Fitting an antibody to a polar, loop-rich site on a Gcp-like protein

A surface made largely of loops, with many small or polar side chains, poses a chemical problem: a binder must displace water and make up for the hydrogen bonds lost. The target here, a Gcp-like domain-containing protein from Bacteria candidate phyla, offered such a site to an antibody Fv. All structures and binding effects below were computed, and none was tested experimentally.

Target sequence: MIFIINTATQGATSVALIKGDSFYKKTVAGKESGKILVLLDNLLKKVKAKKEDLTGVVVVSGPGPFTSVRQGVVVANALARLLNIPIIGVRAEEFNLDKKSVADYEAKLKKVKAGKIVLPFYDREPNITKPKVSI

Starting antibody: VH: QVQLVQSGSEVKKPGASVKVSCKASGYTFRIHALSWVRQAPGQGLEWMGWIVPNDGDPKYGNNLQGRVTVTTDTSTATAYMEVRSLTSDDTAVYYCARFFSGGGYTGLDVWGQGTLVTVSS VL: DVVMTQSPLSLPVTLGQPASISCRSSQSLVDDDGIDLLNWFQQRPGQSPRRLIYKGSPDKSGVPDRFSGSGSGTTFTLKISRVEAEDVGIYYCMQHLDYVYTFGQGTKVEIK

Structure prediction before any mutation:
């Protein structure tokens, strides 16, 4: 069973548990990125599983909101270390939550030893912040 | 340049449905939440819901769940909002708006031009 | 849901004079980073809402300098230092603390 963390979406925080072919998802407001472990506990209760049943962690490494990406990556690394399980990072623009992508993530997780960490990917704020300019 | 371009105005009969599109350009569509907001004539703004394009998990206002469906097509960078079982109370301008966080701002930053839906017998 | 209350609902002003719009939330809008999750929008007649200012920033993001915002927590104020004819319209505050967003009722600004 793998746990997927996406705190890189602007306006939302999303988590998923993948149990067999089943996807158990939860999406909350972006400011809730500090509540990832509460969301995990809720999903674990829903599927009647324990955190020790986790075999891997997938985290969206960015780019995205700085604080939220940092929080998601830190929690993902801490969880993987606590449980002694592998972790992988996925860029936000490449992340998908579908059967094909998840099968790829599971395959990649089998090739990663426990103890590896994921680093956040940060984008700079160039002149592109012009979204505040009215048309 | 960041833009949200909506489909054109529509006139519908009571009991019909309407589907409004919102085409995004100038940014990475899949990493921003997108909201739908409506405004009846002479009334204030009413938030209807939002969706995260990359996970397809919409959220709705408490009074709208059941008749409203929000979806996305990430391959075309387009969001859709459908209202079923229309009544005259659904006559409004419907807006899409992007969530953005950056440069000291967080919230809705870019709005579509609006789509007038008129429901009349 | 978080209730947003604007006052006044109607604001007739004289050209060149200041205007002030109040917005109050039923609970604190501050996040863990000390950011107030409140937006102001301007809607000119027949137009889409337009983003104004964020948390009283002296921001030059295409919004005229005469617009400023202040306040924190549950009470917020939008000020126009010198009202111009183009400022006619309806002004809304909106909170996005949780995944259910809510707007104030709107304040209609008119030239008297």

Numbering runs sequentially along each chain, without an antibody numbering scheme. The starting antibody served as the first working design.

1. Heavy-chain p.Asp57Leu with light-chain p.Tyr99Leu likely made a poorer binder than the working design. In CDR-H2, Asp57 had hydrogen-bonded to target Thr27, which leucine's side chain cannot do. It lay against target Lys25 instead, and heavy-chain Lys59 also lost Thr27. Light-chain Leu99 kept the tyrosine's contact with target Val28, so the loss probably arose around Thr27.

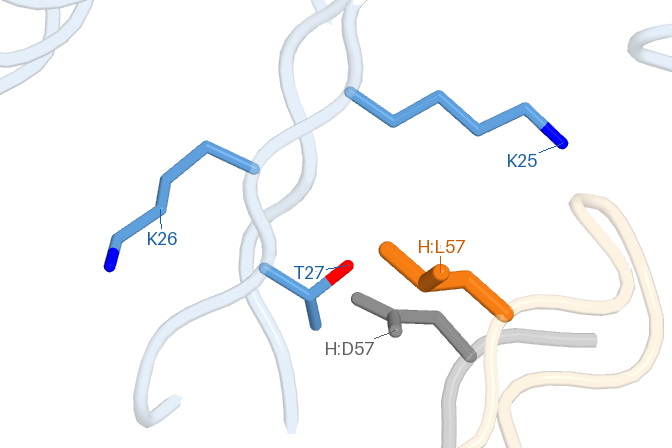
Heavy-chain p.Asp57Leu near target Lys25 and Thr27, with the old side chain gray, the new one orange and target residues blue. The close-ups each come from a single predicted structure, whose polar contacts are dashed; some don't hold up in repeat predictions, and the text doesn't count them.

2. Under heavy-chain p.Phe99Leu/p.Ser101Phe, predicted affinity fell sharply. In CDR-H3, Phe99 had covered target Gln10 and Gly11, while the backbone of Ser101 bonded to Gln10. The variant could not be placed reliably; losing one ring and adding another may have spoiled the fit against this loop.

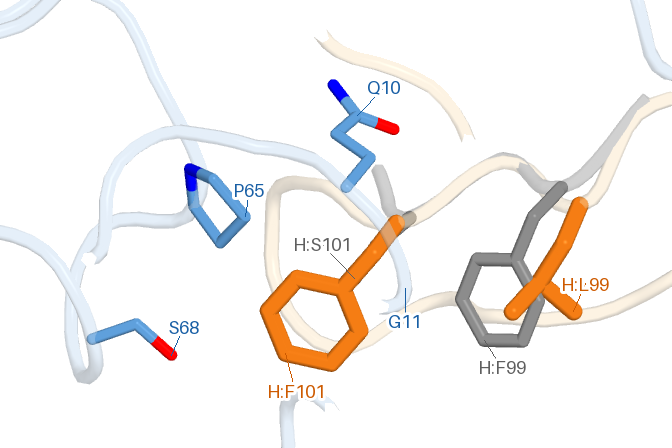
Heavy-chain p.Phe99Leu/p.Ser101Phe overlaid on the earlier pose, near target Gln10, Gly11 and Pro65.

3. Introducing heavy-chain p.Asp57Glu/p.Phe99His/p.Gly102Met was predicted to lower binding greatly. No dependable pose emerged. Glutamate lengthened the side chain that had bonded to target Thr27, histidine made the ring over target Gly11 more polar, and methionine added bulk where glycine had made no steady contact. Any of these could have been responsible.

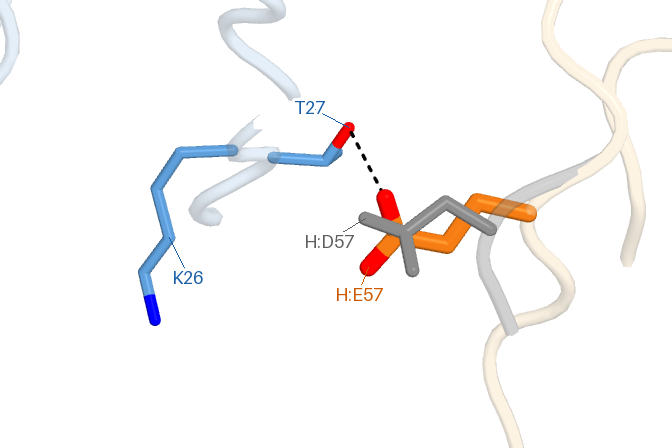
Heavy-chain p.Asp57Glu beside target Lys26 and Thr27.

4. Heavy-chain p.Arg30Ser with light-chain p.Asp59Trp gave what was likely a weaker binder. From CDR-H1, Arg30 had hydrogen-bonded to target Asn96 and the backbone of target Glu93 and Phe95. The much shorter serine kept none of this, and the pose shifted. Neither residue at light-chain position 59 engaged the target, making the missing arginine the likelier cause.

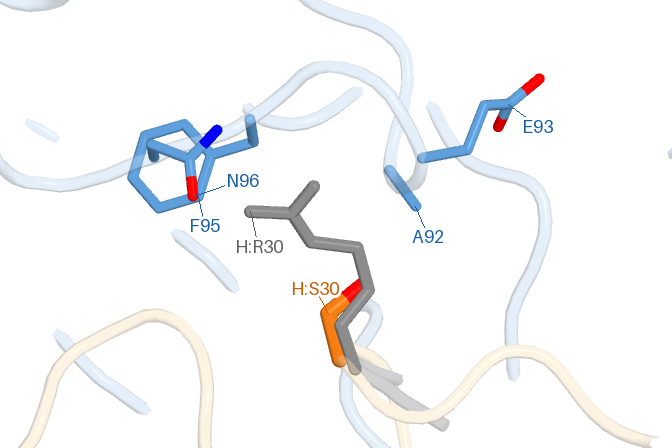
Heavy-chain p.Arg30Ser near target Glu93, Phe95 and Asn96.

5. With heavy-chain p.Asn54Val and light-chain p.Ile35Lys, modelled affinity went up. Val54, like the asparagine, only grazed target Asn6, Thr9 and Phe95, and light-chain position 35 had no lasting contact before or after, so local contacts explained little. The pose shifted, however: heavy-chain Arg30 gained a bond to the backbone of target Ala92, and light-chain Leu97 paired backbones with target Lys31, while some packing elsewhere was lost. This became the working design.

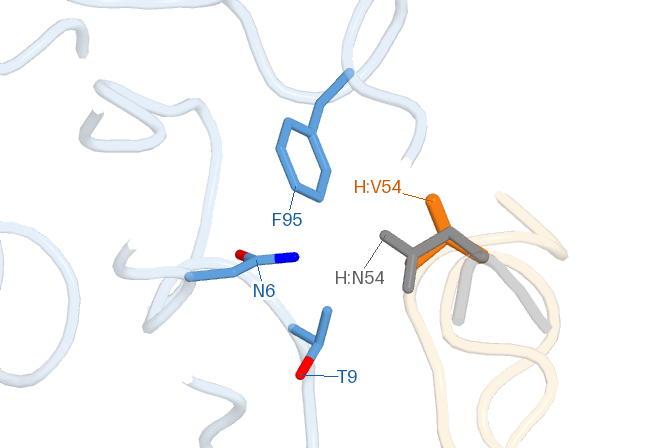
Heavy-chain p.Asn54Val near target Asn6, Thr9 and Phe95.

6. Introducing heavy-chain p.Asp57Phe/p.Phe100Val with light-chain p.Leu97Ile was expected to cut binding severely. The model found no convincing placement. Phenylalanine could not supply Asp57's hydrogen bond to target Thr27, and isoleucine put a branch next to the backbone that had paired with target Lys31. Phe100 had only brushed target Gln10, though it may have supported its own loop.

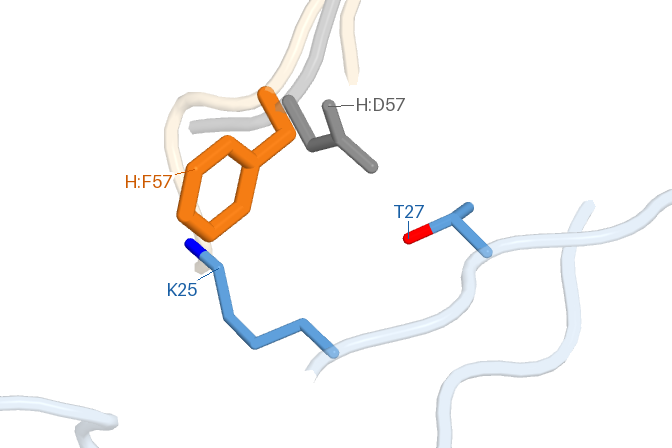
Heavy-chain p.Asp57Phe overlaid on the earlier pose, near target Lys25 and Thr27.

7. Heavy-chain p.Asp55Ile with light-chain p.Leu37Phe likely produced a better binder. Position 55 traded a hydrogen bond to target Ser14 for packing against target Thr9, Ser14 and Thr27. Threonines carry methyl groups, so this polar-looking patch may suit hydrocarbon better than a buried charge. In CDR-L1, Phe37 extended the leucine's contact from target Gly30 to Lys31. Either change could have helped, and both were carried forward.

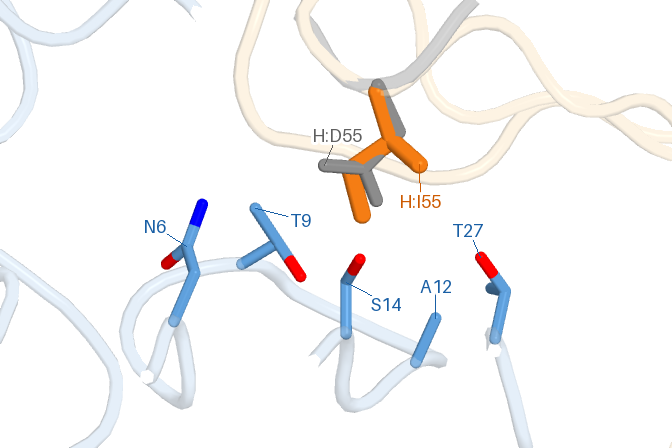
Heavy-chain p.Asp55Ile among target Thr9, Ser14 and Thr27.

8. Under heavy-chain p.Ile31Tyr/p.Phe99Gly, computed affinity dropped steeply. Ile31 had rested on target Thr9 and paired backbones with Gln10, where tyrosine may have been too large. Glycine removed the ring covering target Gln10 and Gly11. With no trustworthy pose, both explanations remained conjecture.

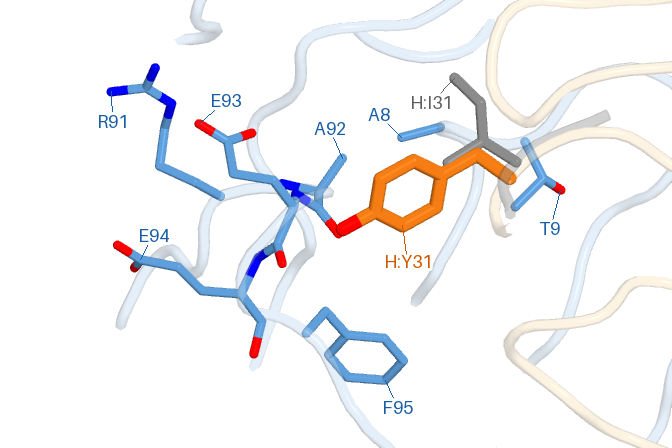
Heavy-chain p.Ile31Tyr overlaid on the earlier pose, near target Thr9, Ala92 and Glu93.

9. Introducing heavy-chain p.Ile55Arg/p.Ser101Asp with light-chain p.Phe37Leu was predicted to weaken binding markedly. The complex was too uncertain to read. Charges replaced the residues facing target Thr9 and Gln10, and charges are costly to strip of water. Leucine had already been tolerated at light-chain position 37, which cast more suspicion on the heavy-chain pair.

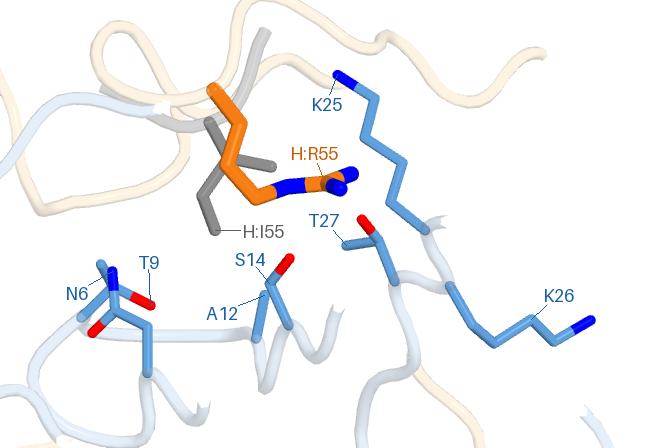
Heavy-chain p.Ile55Arg overlaid on the earlier pose, near target Thr9, Ser14 and Thr27.

10. Heavy-chain p.Trp50Tyr/p.Asp57His/p.Phe99His likely made a far poorer binder. Trp50 had spanned target Ala12, Thr27 and Ala29, small residues that leave room for a broad ring. The variant shrank that ring and also altered the partners of target Thr27 and Gly11. It had no well-defined pose, and the effects could not be separated.

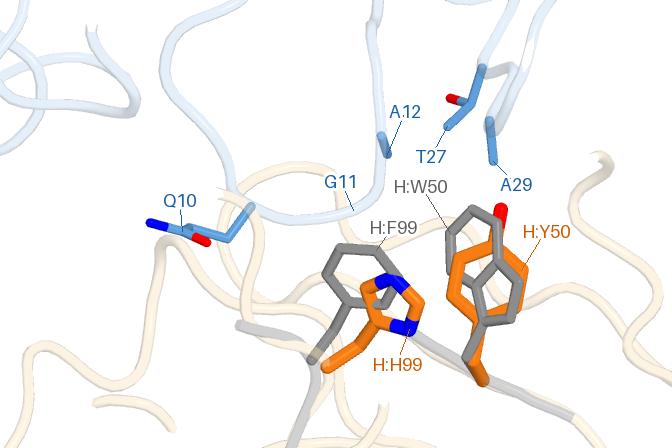
Heavy-chain p.Trp50Tyr/p.Phe99His overlaid on the earlier pose, near target Gln10, Gly11, Ala12, Thr27 and Ala29.

11. With heavy-chain p.Asp57Gly and light-chain p.Leu97Gly, predicted affinity went down. Gly57 lost hold of target Thr27. In CDR-L3, Gly97 kept the backbone bond to target Lys31 but lost the leucine's packing there. A new bond from light-chain Ser28 to Lys31 apparently did not make up for the missing side chains.

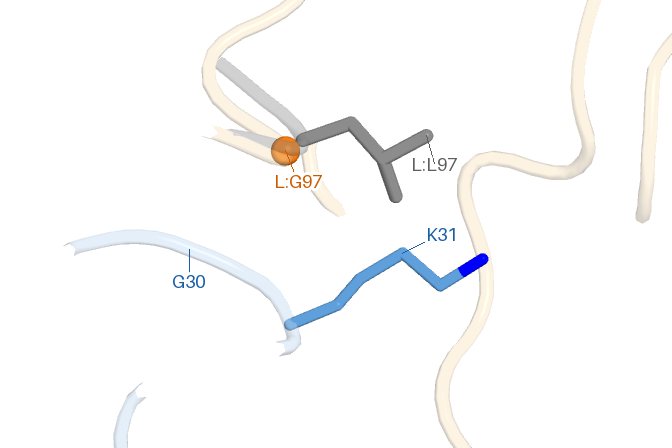
Light-chain p.Leu97Gly beside target Gly30 and Lys31.

12. Introducing heavy-chain p.Val52Pro/p.Lys59Leu lowered modelled binding substantially. Val52 had touched target Thr9, whereas proline met Thr27, and Leu59 lost the lysine's contact with Thr27. The pose moved, adding packing at heavy-chain positions 54 and 55 but costing heavy-chain Arg30 its bonds to the backbone of target Ala92 and Phe95. Proline's rigid ring may have reshaped CDR-H2.

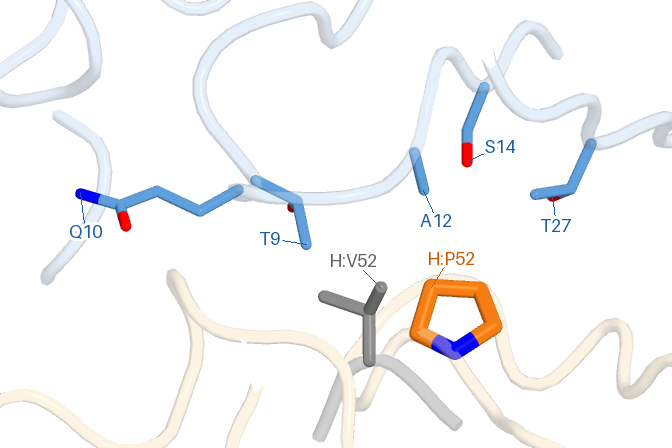
Heavy-chain p.Val52Pro near target Thr9, Ala12 and Thr27.

13. Light-chain p.Leu97Phe/p.Asp98Ile likely gave a poorer binder. Phe97 retained both the backbone bond and the packing at target Lys31, and Ile98 joined it there, where the aspartate had only skimmed nearby residues. The pose shifted, and light-chain Phe37 lost Lys31. Crowding was possible, but contacts were also gained, and they did not clearly explain the decline.

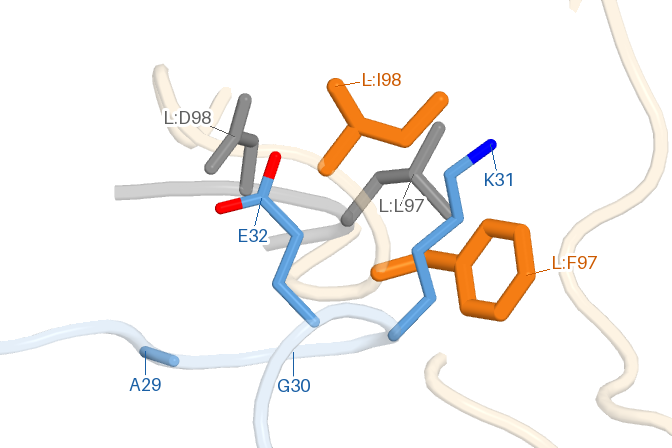
Light-chain p.Leu97Phe/p.Asp98Ile near target Gly30, Lys31 and Glu32.

14. Under heavy-chain p.Ile31Ser/p.Ile55Leu/p.Gly104Tyr, predicted affinity rose. Ser31 gave up packing on target Thr9 but kept its backbone bond to Gln10, and Leu55 held target Thr9 and Ser14 while releasing Thr27. Where glycine had made no steady contact, Tyr104 reached target Thr129 and Pro131, and heavy-chain Ser101 now touched target Pro65. Aromatic rings pack well against proline, so the added surface plausibly helped, though it was never tested alone. All three entered the working design.

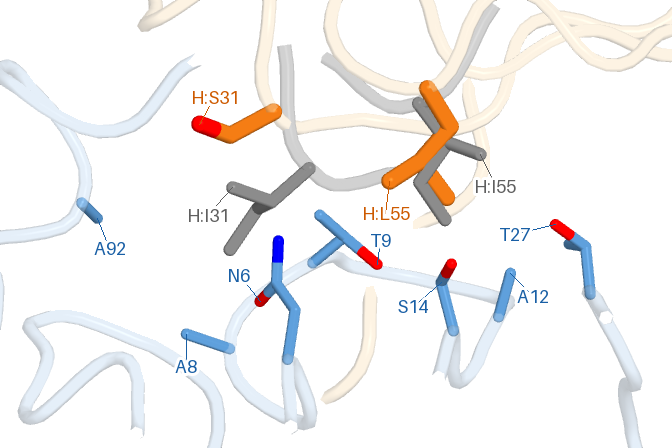
Heavy-chain p.Ile31Ser/p.Ile55Leu near target Thr9, Ser14, Thr27 and Ala92.

15. Introducing heavy-chain p.Leu55Ser/p.Lys59His was expected to reduce binding heavily. Serine lost the leucine's packing on target Thr9 and Ser14 and barely reached Lys25 and Thr27. His59 exchanged packing on target Thr27 for a bond to its backbone, while heavy-chain Tyr104 lost target Pro131. The result was consistent with position 55 needing nonpolar bulk.

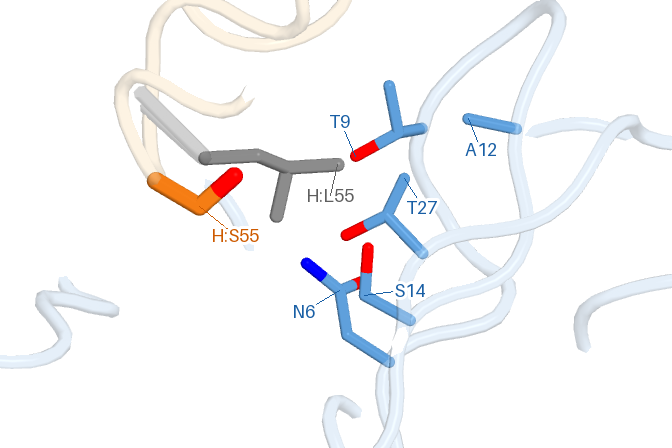
Heavy-chain p.Leu55Ser near target Thr9, Ser14 and Thr27.

16. Heavy-chain p.Leu55Pro with light-chain p.Asp98Arg likely made a much weaker binder. Proline kept target Ser14 and gained target Lys25 and Leu97, but left Thr9. Arg98 replaced a marginal contact with a positive charge near target Lys31, a probable repulsion. As the pose shifted, light-chain Phe37 lost Lys31 and heavy-chain Arg30 lost its bond to target Ala92.

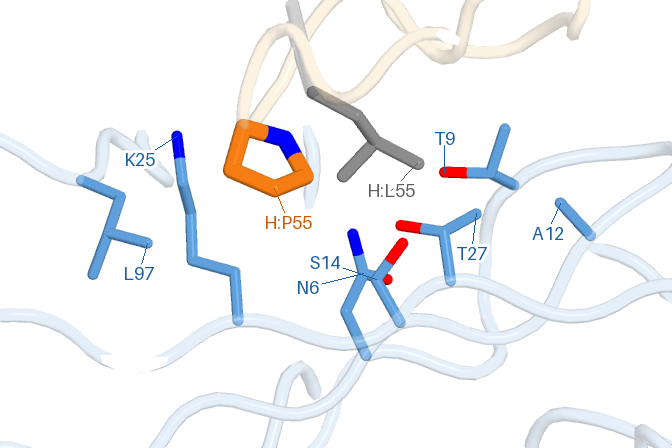
Heavy-chain p.Leu55Pro near target Thr9, Ser14, Lys25 and Leu97.

The best design overall came from trial 14, combining heavy-chain p.Ile31Ser/p.Asn54Val/p.Asp55Leu/p.Gly104Tyr with light-chain p.Ile35Lys/p.Leu37Phe. It was predicted to bind far better than the start, with a confidently modelled interface.

Final antibody: VH: QVQLVQSGSEVKKPGASVKVSCKASGYTFRSHALSWVRQAPGQGLEWMGWIVPVLGDPKYGNNLQGRVTVTTDTSTATAYMEVRSLTSDDTAVYYCARFFSGGYYTGLDVWGQGTLVTVSS VL: DVVMTQSPLSLPVTLGQPASISCRSSQSLVDDDGKDFLNWFQQRPGQSPRRLIYKGSPDKSGVPDRFSGSGSGTTFTLKISRVEAEDVGIYYCMQHLDYVYTFGQGTKVEIK

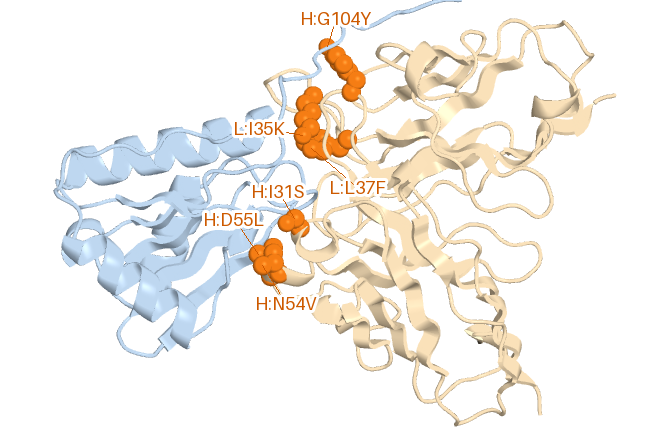
The whole final complex, with the target pale blue, the binder pale orange and side chains that differ from the start as orange spheres.

Because substitutions always came in groups, preferences at single positions were inferences. The predictions favored a polar framework on the heavy chain: Arg30 reaching the target backbone at Ala92, Glu93 and Phe95, the backbones of residues 31, 33 and 101 bonding to target Gln10, and Asp57 with Lys59 holding target Thr27.

Around it, they favored well-fitted nonpolar groups. On the heavy chain these were Trp50 and Phe99 over small target residues, Val52 and leucine or isoleucine at 55 against target Thr9, Val54 by target Phe95, and Tyr104 on target Pro131. On the light chain, Phe37 and Leu97 lay along target Lys31.

The predictions disfavored every variant that replaced heavy-chain Arg30, Asp57 or Phe99, or light-chain Leu97. They also argued against proline at heavy-chain 52 or 55, charged or small polar residues at 55, large rings at 31 or 101, and added positive charge beside target Lys31.